Biochemist: The target is a bacterial response regulator receiver protein: MEKKSILIIDDDPLTCTVIKNHLRNSMYTSTCLRKGTTASELLFRTPDDFSLIFLDRVLPDIDSSALLKSLKTHPTLRAIPVIMITANAEKSEKINAFQNGIYDLLMKPLDKKLLLLVIKRALEDSRNLVLC

The starting nanobody is: QVQLQESGGGLVQAGGSLRLSCAASGTTASFYLMGWYRQAPGKQREWVAGIFSTGTTAYADFVKGRFTISRDNAKNTVFLQMNSLKPEDTAVYYCNRRDLNTGRPNEPWGKGTQVTVSS

Predicted starting complex, target first:
């Protein structure tokens, strides 16, 4: 049975703890990184290692939109669904997320059932795009 | 593969309402990230509304609360309820899913459904 590996990019250790707790006993594994530059380096070095990315809107070292743009220009990384995590889902954030290739937008605090549902749907859509 | 069919357009007086439907056939997975677009004569196609897999919705600024996007997962159908219609809403309306790789709507586009709002 193949486990799906999830990358979490968020500088708040509470977010990482919450997500890892929600994924406990699931078929998913996860890695947390607190800096966008570290995440970018890992993703570009090992572009096949992760099947899904959680990306916090606010990162301490780089603009998360710039990171997203760099992923979407890469031939392998662009296919990885990116789910944005935010404390506040203002109208402009929803518009930007929908139009800029964010698969979905999750509001903190992260609900377990919604988190698992979004992961399942994102991975299903990613697999269907490959099969086409 | 997903096939999409728009319907529900028509002629309506200003201030009136229409409900557009977008029926999807094929795989349900590609149905989760759907949007409505419109193209008026001589203008570029523009985004109107979108709905995420979680049901979170987003709307273009010009909508100003007049339109509502919704989804019926059991029927694989997305709707656009349009209220308080204005002559400037006259356009061909299209539904489409977003390409995961590019973040843009899939090509080719469907035929769309004509909405005409008389003054």
């Amino acid at each position: 049975m193949e486990k799906k590996s999830i990358l979490i990019i968020d500088d708040d250790p509470l977010t990482c703890t919450v997500i890892k707790n929600h994924l406990r006993n699931s078929m998913y594994t996860s890695t947390c990184l607190r800096k966008g530059t570290t995440a970018s380096e890992l993703l570009f070095r090992t572009p096949d290692d992760f099947s899904l990315i959680f990306l916090d809107r606010v990162l301490p070292d780089i603009d998360s939109s710039a990171l997203l743009k760099s992923l979407k220009t890469h031939p392998t990384l662009r296919a990885i669904p990116v789910i944005m995590i935010t404390a506040n889902a203002e109208k402009s954030e929803k518009i930007n997320a929908f139009q800029n290739g964010i698969y979905d937008l999750l509001m903190k605090p992260l609900d377990k059932k919604l988190l698992l549902l979004v992961i399942k749907r994102a991975l299903e859509d990613s697999r269907n795009l490959v099969l086409c | 593969q997903v096939q999409l069919q728009e319907s529900g357009g028509g002629l309506v007086q200003a201030g009136g309402s229409l409900r557009l439907s977008c029926a999807a056939s094929g795989t349900t997975a590609s149905f989760y990230l759907m949007g409505w677009y419109r193209q008026a004569p001589g203008k570029q196609r523009e985004w109107v509304a979108g709905i995420f897999s979680t049901g979170t919705t987003a709307y273009a600024d010009f909508v100003k609360g007049r339109f509502t996007i919704s989804r019926d997962n059991a029927k694989n159908t997305v709707f656009l309820q349009m209220n308080s219609l204005k002559p400037e809403d006259t356009a061909v309306y299209y539904c489409n899913r977003r390409d995961l790789n590019t973040g843009r709507p899939n090509e080719p586009w469907g035929k769309g459904t004509q909405v005409t709002v008389s003054s």

How does it sit?

Structural biologist: Every structure and outcome here is a prediction rather than a measurement. Numbering is sequential along each chain. CDR2 lies against target F98, Y103 and D104, CDR1 meets the helix bearing target R121 and D125, and CDR3 reaches target F98 and Y103. In the framework, W47 covers target I95, F98 and Q99, and D61 pairs with target K91.

Biochemist: Binder S53 touches target Y103 and hydrogen-bonds to target D104, while binder Y59 grazes target K91 and I95. True or false: S53I with Y59F would outperform the starting design.

Structural biologist: False, they are predicted to tie, so the start remains the running best. Isoleucine loses the side-chain hydrogen bond but leans on target R121, perhaps an even trade.

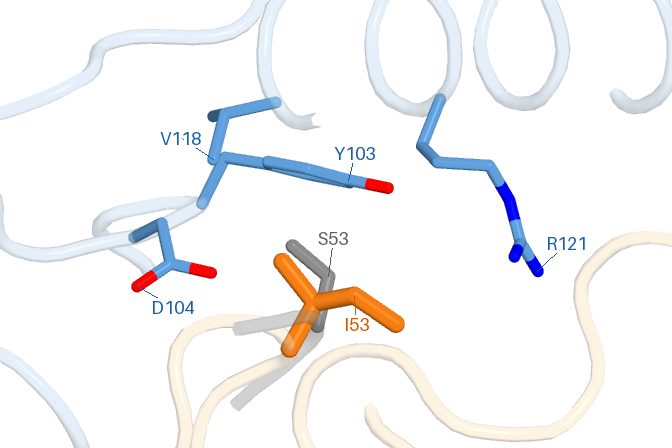
S53I near target Y103, D104 and R121, with the old side chain gray, the new one orange and target residues blue. In every panel, a dashed line is a polar contact in that particular model; the description keeps to bonds found in a majority of the models.

Biochemist: Binder Y32 rests against target R121. If I introduce Y32D, does binding go down?

Structural biologist: Yes, predicted binding drops sharply, and the mutant cannot be placed reliably. Nearby target E124 and D125 probably repel the aspartate.

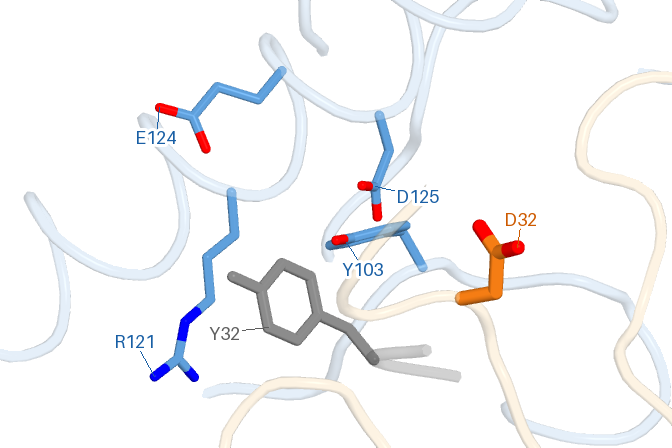
Y32D with target R121, E124 and D125.

Biochemist: If Y32I were the only difference, would binding remain the same?

Structural biologist: Yes, roughly, in the prediction. Isoleucine touches target Y103 and D125, perhaps offsetting some lost CDR2 contacts. Tyrosine stays.

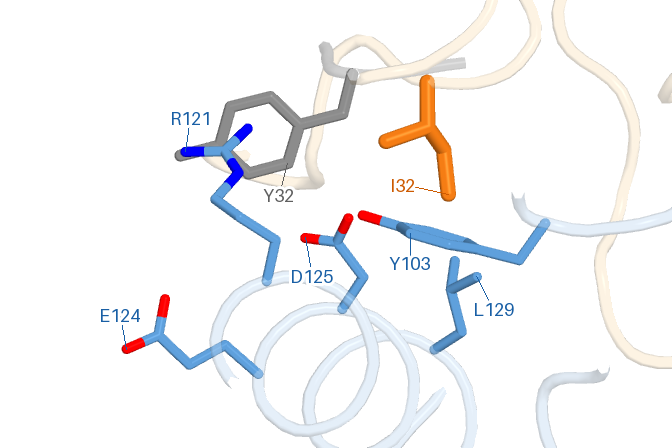
Y32I with target Y103, R121 and D125.

Biochemist: Binder T27 skims target N128. True or false: T27I with Y32R would outperform the running best.

Structural biologist: False, a tie is expected, so neither is kept. Binder I27 makes no lasting contact. The arginine forms salt bridges with target E124 and D125, but repulsion from target R121 may cancel the benefit.

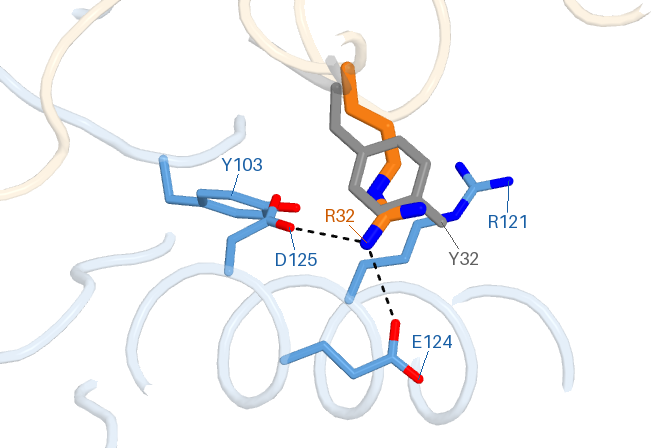
Y32R with target R121, E124 and D125.

Biochemist: In CDR3, R97 brushes target L129, and L100 nestles among target P81, Y103, S126 and L129. With R97Y and L100Y, does binding go down?

Structural biologist: Yes, predicted binding falls steeply, with no dependable pose. The rings may be too bulky here, though neither change is isolated.

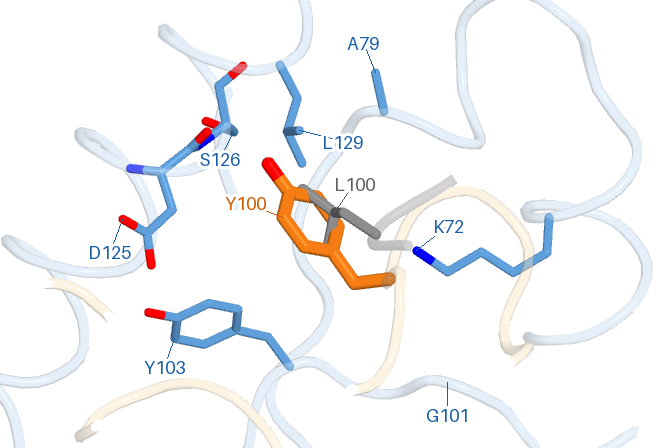
L100Y with target Y103, S126 and L129.

Biochemist: In CDR1, L33 touches target Y103. If L33I and L100A were the only differences, would binding remain the same?

Structural biologist: No, it is predicted to increase, making this mutant the running best. Binder I33 reaches target F98 as well as Y103, binder A100 retains target Y103, and binder Y32 gains a hydrogen bond to target E124. The pair may fit the aromatic patch better, but I cannot divide the credit.

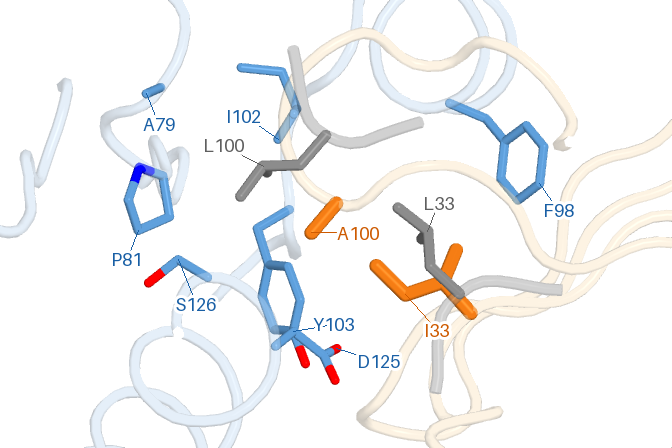
L33I and L100A with target P81, F98 and Y103.

Biochemist: In CDR2, T56 lies against target K94. True or false: T56L would outperform the running best.

Structural biologist: False, it is expected to underperform. Leucine meets target L105 and M107 instead, while binder F52 and S53 lose contact with target Y103. The longer side chain may displace the loop.

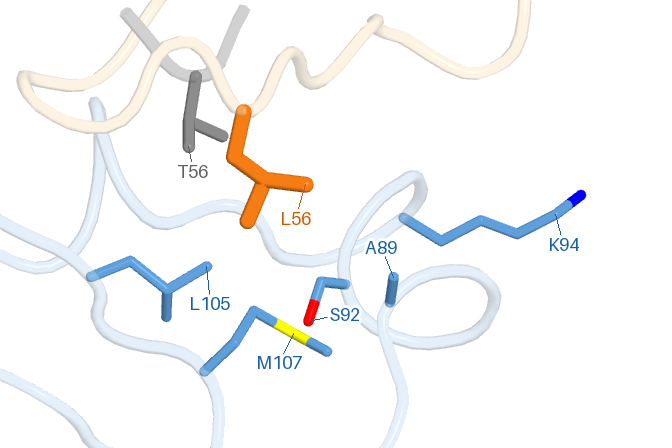
T56L with target K94, L105 and M107.

Biochemist: Binder I33 sits on target F98 and Y103, while binder T54 hydrogen-bonds to target D104 and touches target L114. If I introduce I33R and T54R, does binding go down?

Structural biologist: Yes, heavily in the prediction, and no trustworthy pose emerges. Long, charged side chains probably suit these largely hydrophobic surroundings poorly, though either could be responsible.

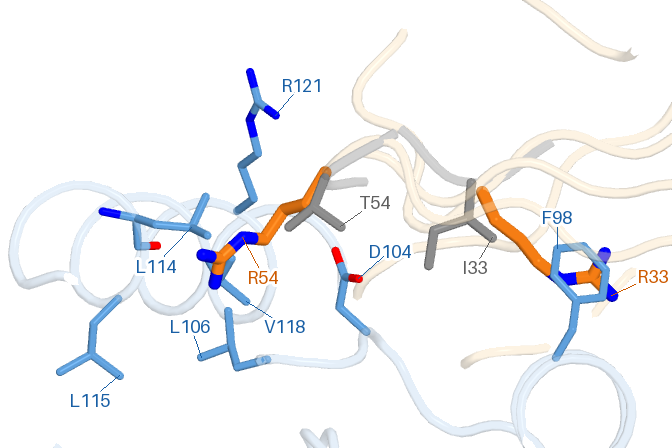
I33R and T54R laid onto the earlier design's pose, with target F98, D104 and L114.

Biochemist: Binder S30 hydrogen-bonds to target D125, and binder F52 contacts target A97, F98, Y103, D104 and L105. With S30T and F52Y, would binding remain the same?

Structural biologist: No, modelled binding decreases greatly and the pose shifts. Threonine loses the hydrogen bond, and tyrosine loses target Y103 and D104. Its hydroxyl may not fit this snug site, but the two changes cannot be separated.

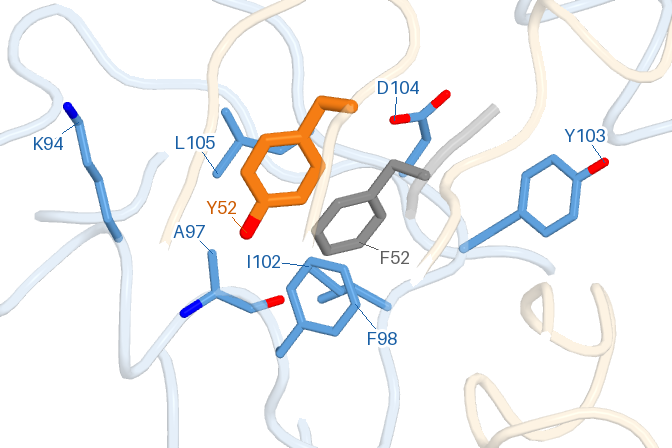
F52Y with target A97, F98, Y103 and L105.

Biochemist: Back to binder S53, whose hydroxyl bonds to target D104. True or false: S53A would outperform the running best.

Structural biologist: True, as predicted binding improves, and S53A is carried forward. Alanine still touches target Y103 and keeps the backbone hydrogen bonds to target D104 and R121. Burying the hydroxyl may have cost more than its bond repaid.

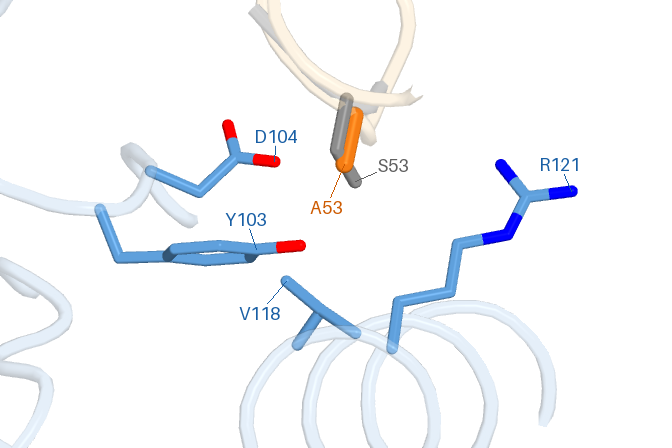
S53A with target Y103, D104 and R121.

Biochemist: In CDR3, D99 hardly reaches target L129. If I introduce D99F, does binding go down?

Structural biologist: Yes, predicted binding drops a long way, although phenylalanine now rests on target L129. The contacts do not explain the loss.

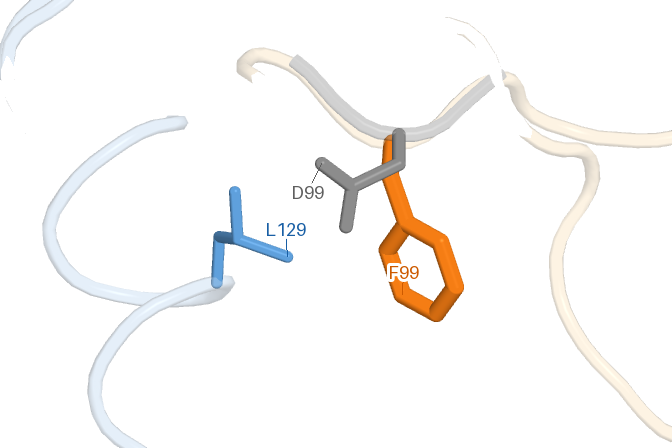
D99F with target L129.

Biochemist: Binder S30 still bonds to target D125. If S30K were the only difference, would binding remain the same?

Structural biologist: Yes, it is expected to stay about level, so serine remains. Lysine finds no stable partner, suggesting that this hydrogen bond is dispensable.

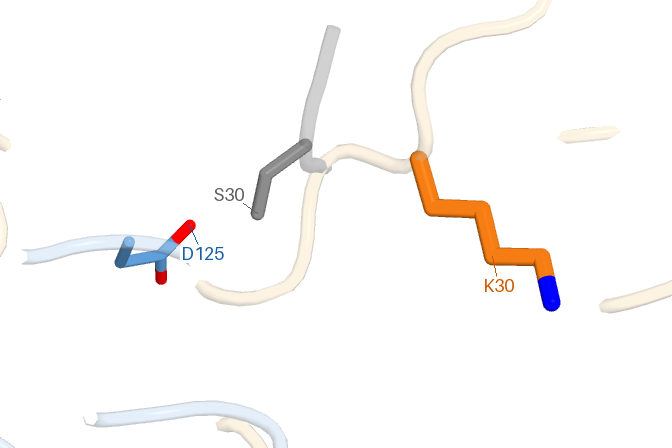
S30K with target D125.

Biochemist: In CDR2, I51 only grazes target F98. True or false: I51R would outperform the running best.

Structural biologist: False, it is predicted to underperform badly. Arginine makes equally little contact, and binder N101 loses its bond to the backbone of target A79. Perhaps the charge disturbs the nanobody's own packing, but the contacts leave that open.

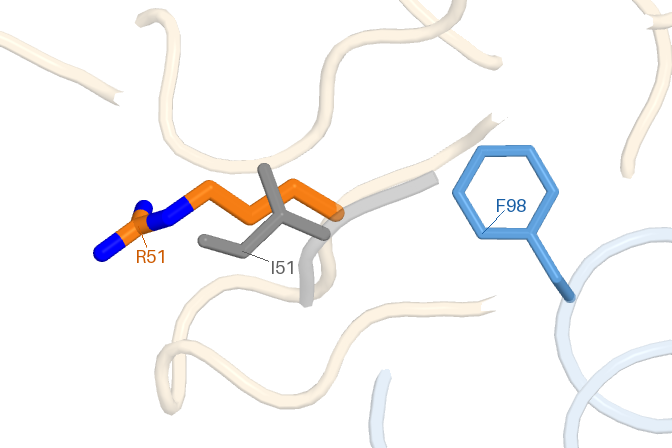
I51R with target F98.

Biochemist: Binder T54 bonds to target D104 and touches target L114 and V118, while binder Y59 skims target K91 and I95. With T54I and Y59H, does binding go down?

Structural biologist: No, predicted binding goes up, and both changes join the running best. Isoleucine gives up the hydroxyl's bond, keeps the backbone bond and adds target L117. Histidine remains peripheral. Fuller hydrophobic contact is a plausible reason, though neither change is tested alone.

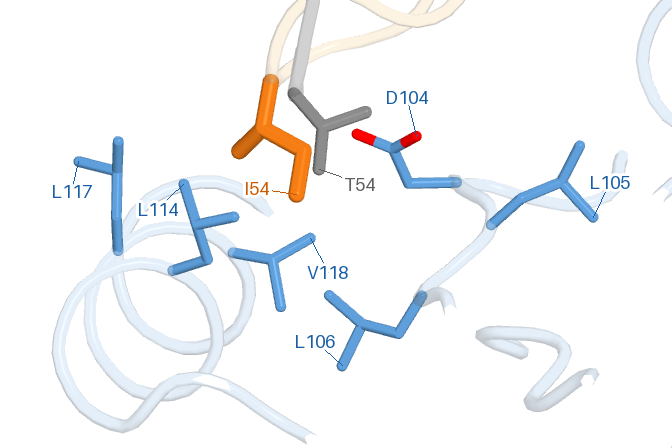
T54I with target D104, L114, L117 and V118.

Biochemist: Binder A53 touches target Y103, and G103 in CDR3 brushes target F98, Q99 and G101. With A53G and G103D, would binding remain the same?

Structural biologist: No, computed binding decreases sharply, despite a backbone bond from binder G53 to target Y103 and contact between the aspartate and target Q99. Removing the methyl may loosen CDR2, or replacing glycine may strain CDR3.

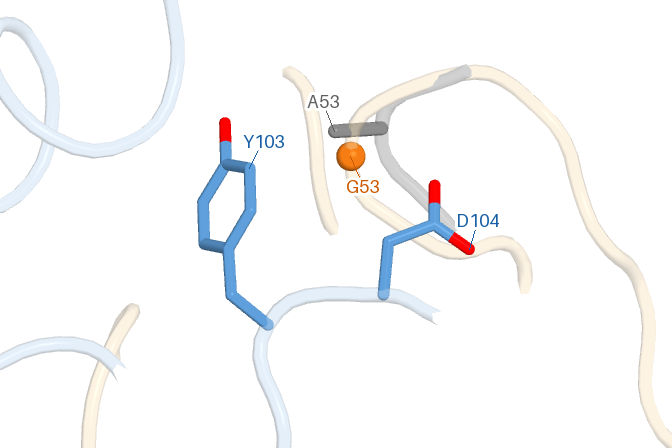
A53G with target Y103 and D104.

Biochemist: Binder D99 still only skims target L129. True or false: D99E would outperform the running best.

Structural biologist: False, the prediction is a tie, and aspartate stays. Glutamate has no persistent target contact. Given the phenylalanine result, an acidic side chain may serve the loop itself.

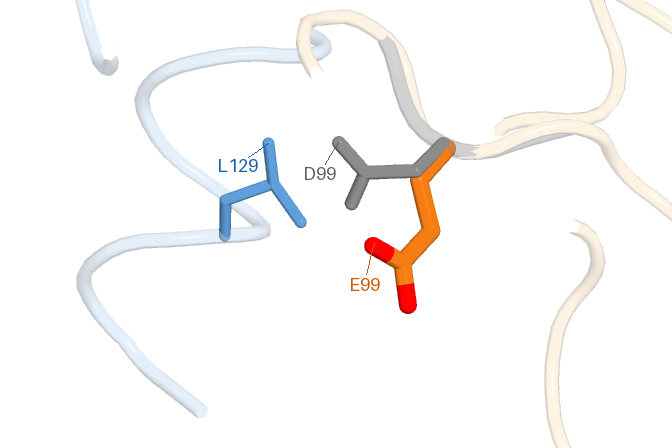
D99E with target L129.

Biochemist: Binder S30 bonds to target D125. Binder R98 lies against target F98 and G101 and hydrogen-bonds to the backbone of target F98 and I102. If I introduce S30R and R98N, does binding go down?

Structural biologist: Yes, predicted binding falls greatly. Binder R30 merely grazes target D125 and N128, while asparagine touches target F98 without the backbone bonds. Since S30K is tolerated, losing arginine's reach at binder position 98 is the likelier cause, though unproven.

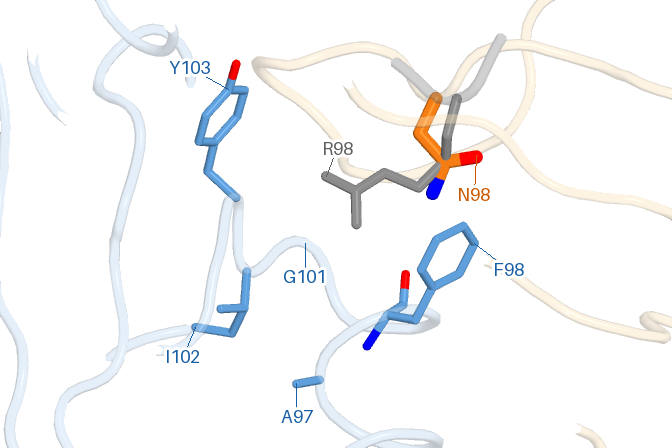
R98N with target F98, G101 and I102.

Biochemist: Which design comes out best overall?

Structural biologist: The one carrying L33I, S53A, T54I, Y59H and L100A, which has a confidently modelled interface and is predicted to bind far better than the start: QVQLQESGGGLVQAGGSLRLSCAASGTTASFYIMGWYRQAPGKQREWVAGIFAIGTTAHADFVKGRFTISRDNAKNTVFLQMNSLKPEDTAVYYCNRRDANTGRPNEPWGKGTQVTVSS

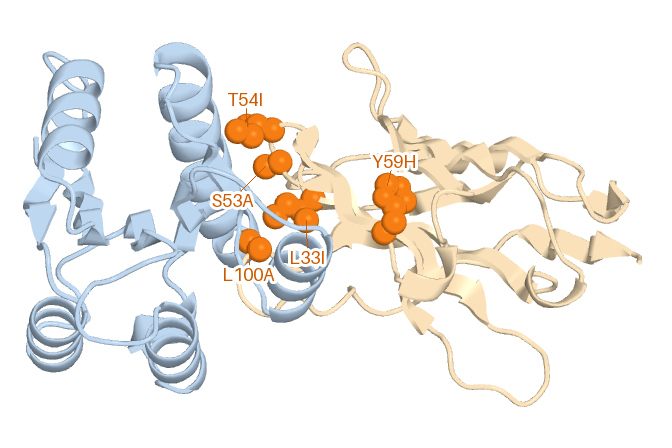
The whole final complex, with the target pale blue, the binder pale orange and side chains that differ from the start as orange spheres.

Biochemist: So what does this target want from a binder?

Structural biologist: The predictions favor close hydrophobic coverage of target F98 and Y103, using phenylalanine at binder position 52, isoleucine at 33 and small alanines at 53 and 100. They also favor a design with binder I54 against target L114, L117 and V118. Binder R98 supplies a long hydrogen-bond donor for the target backbone, the CDR2 backbone holds target D104, and framework W47 and D61 engage the helix bearing target K91 and I95.

On the binder, they argue against aspartate at 32, arginine at 51, leucine at 56 and phenylalanine at 99. Less certainly, because the changes come in pairs, they discourage arginine at 33 or 54, tyrosine at 52, 97 or 100, glycine at 53, aspartate at 103 and a shortened side chain at 98.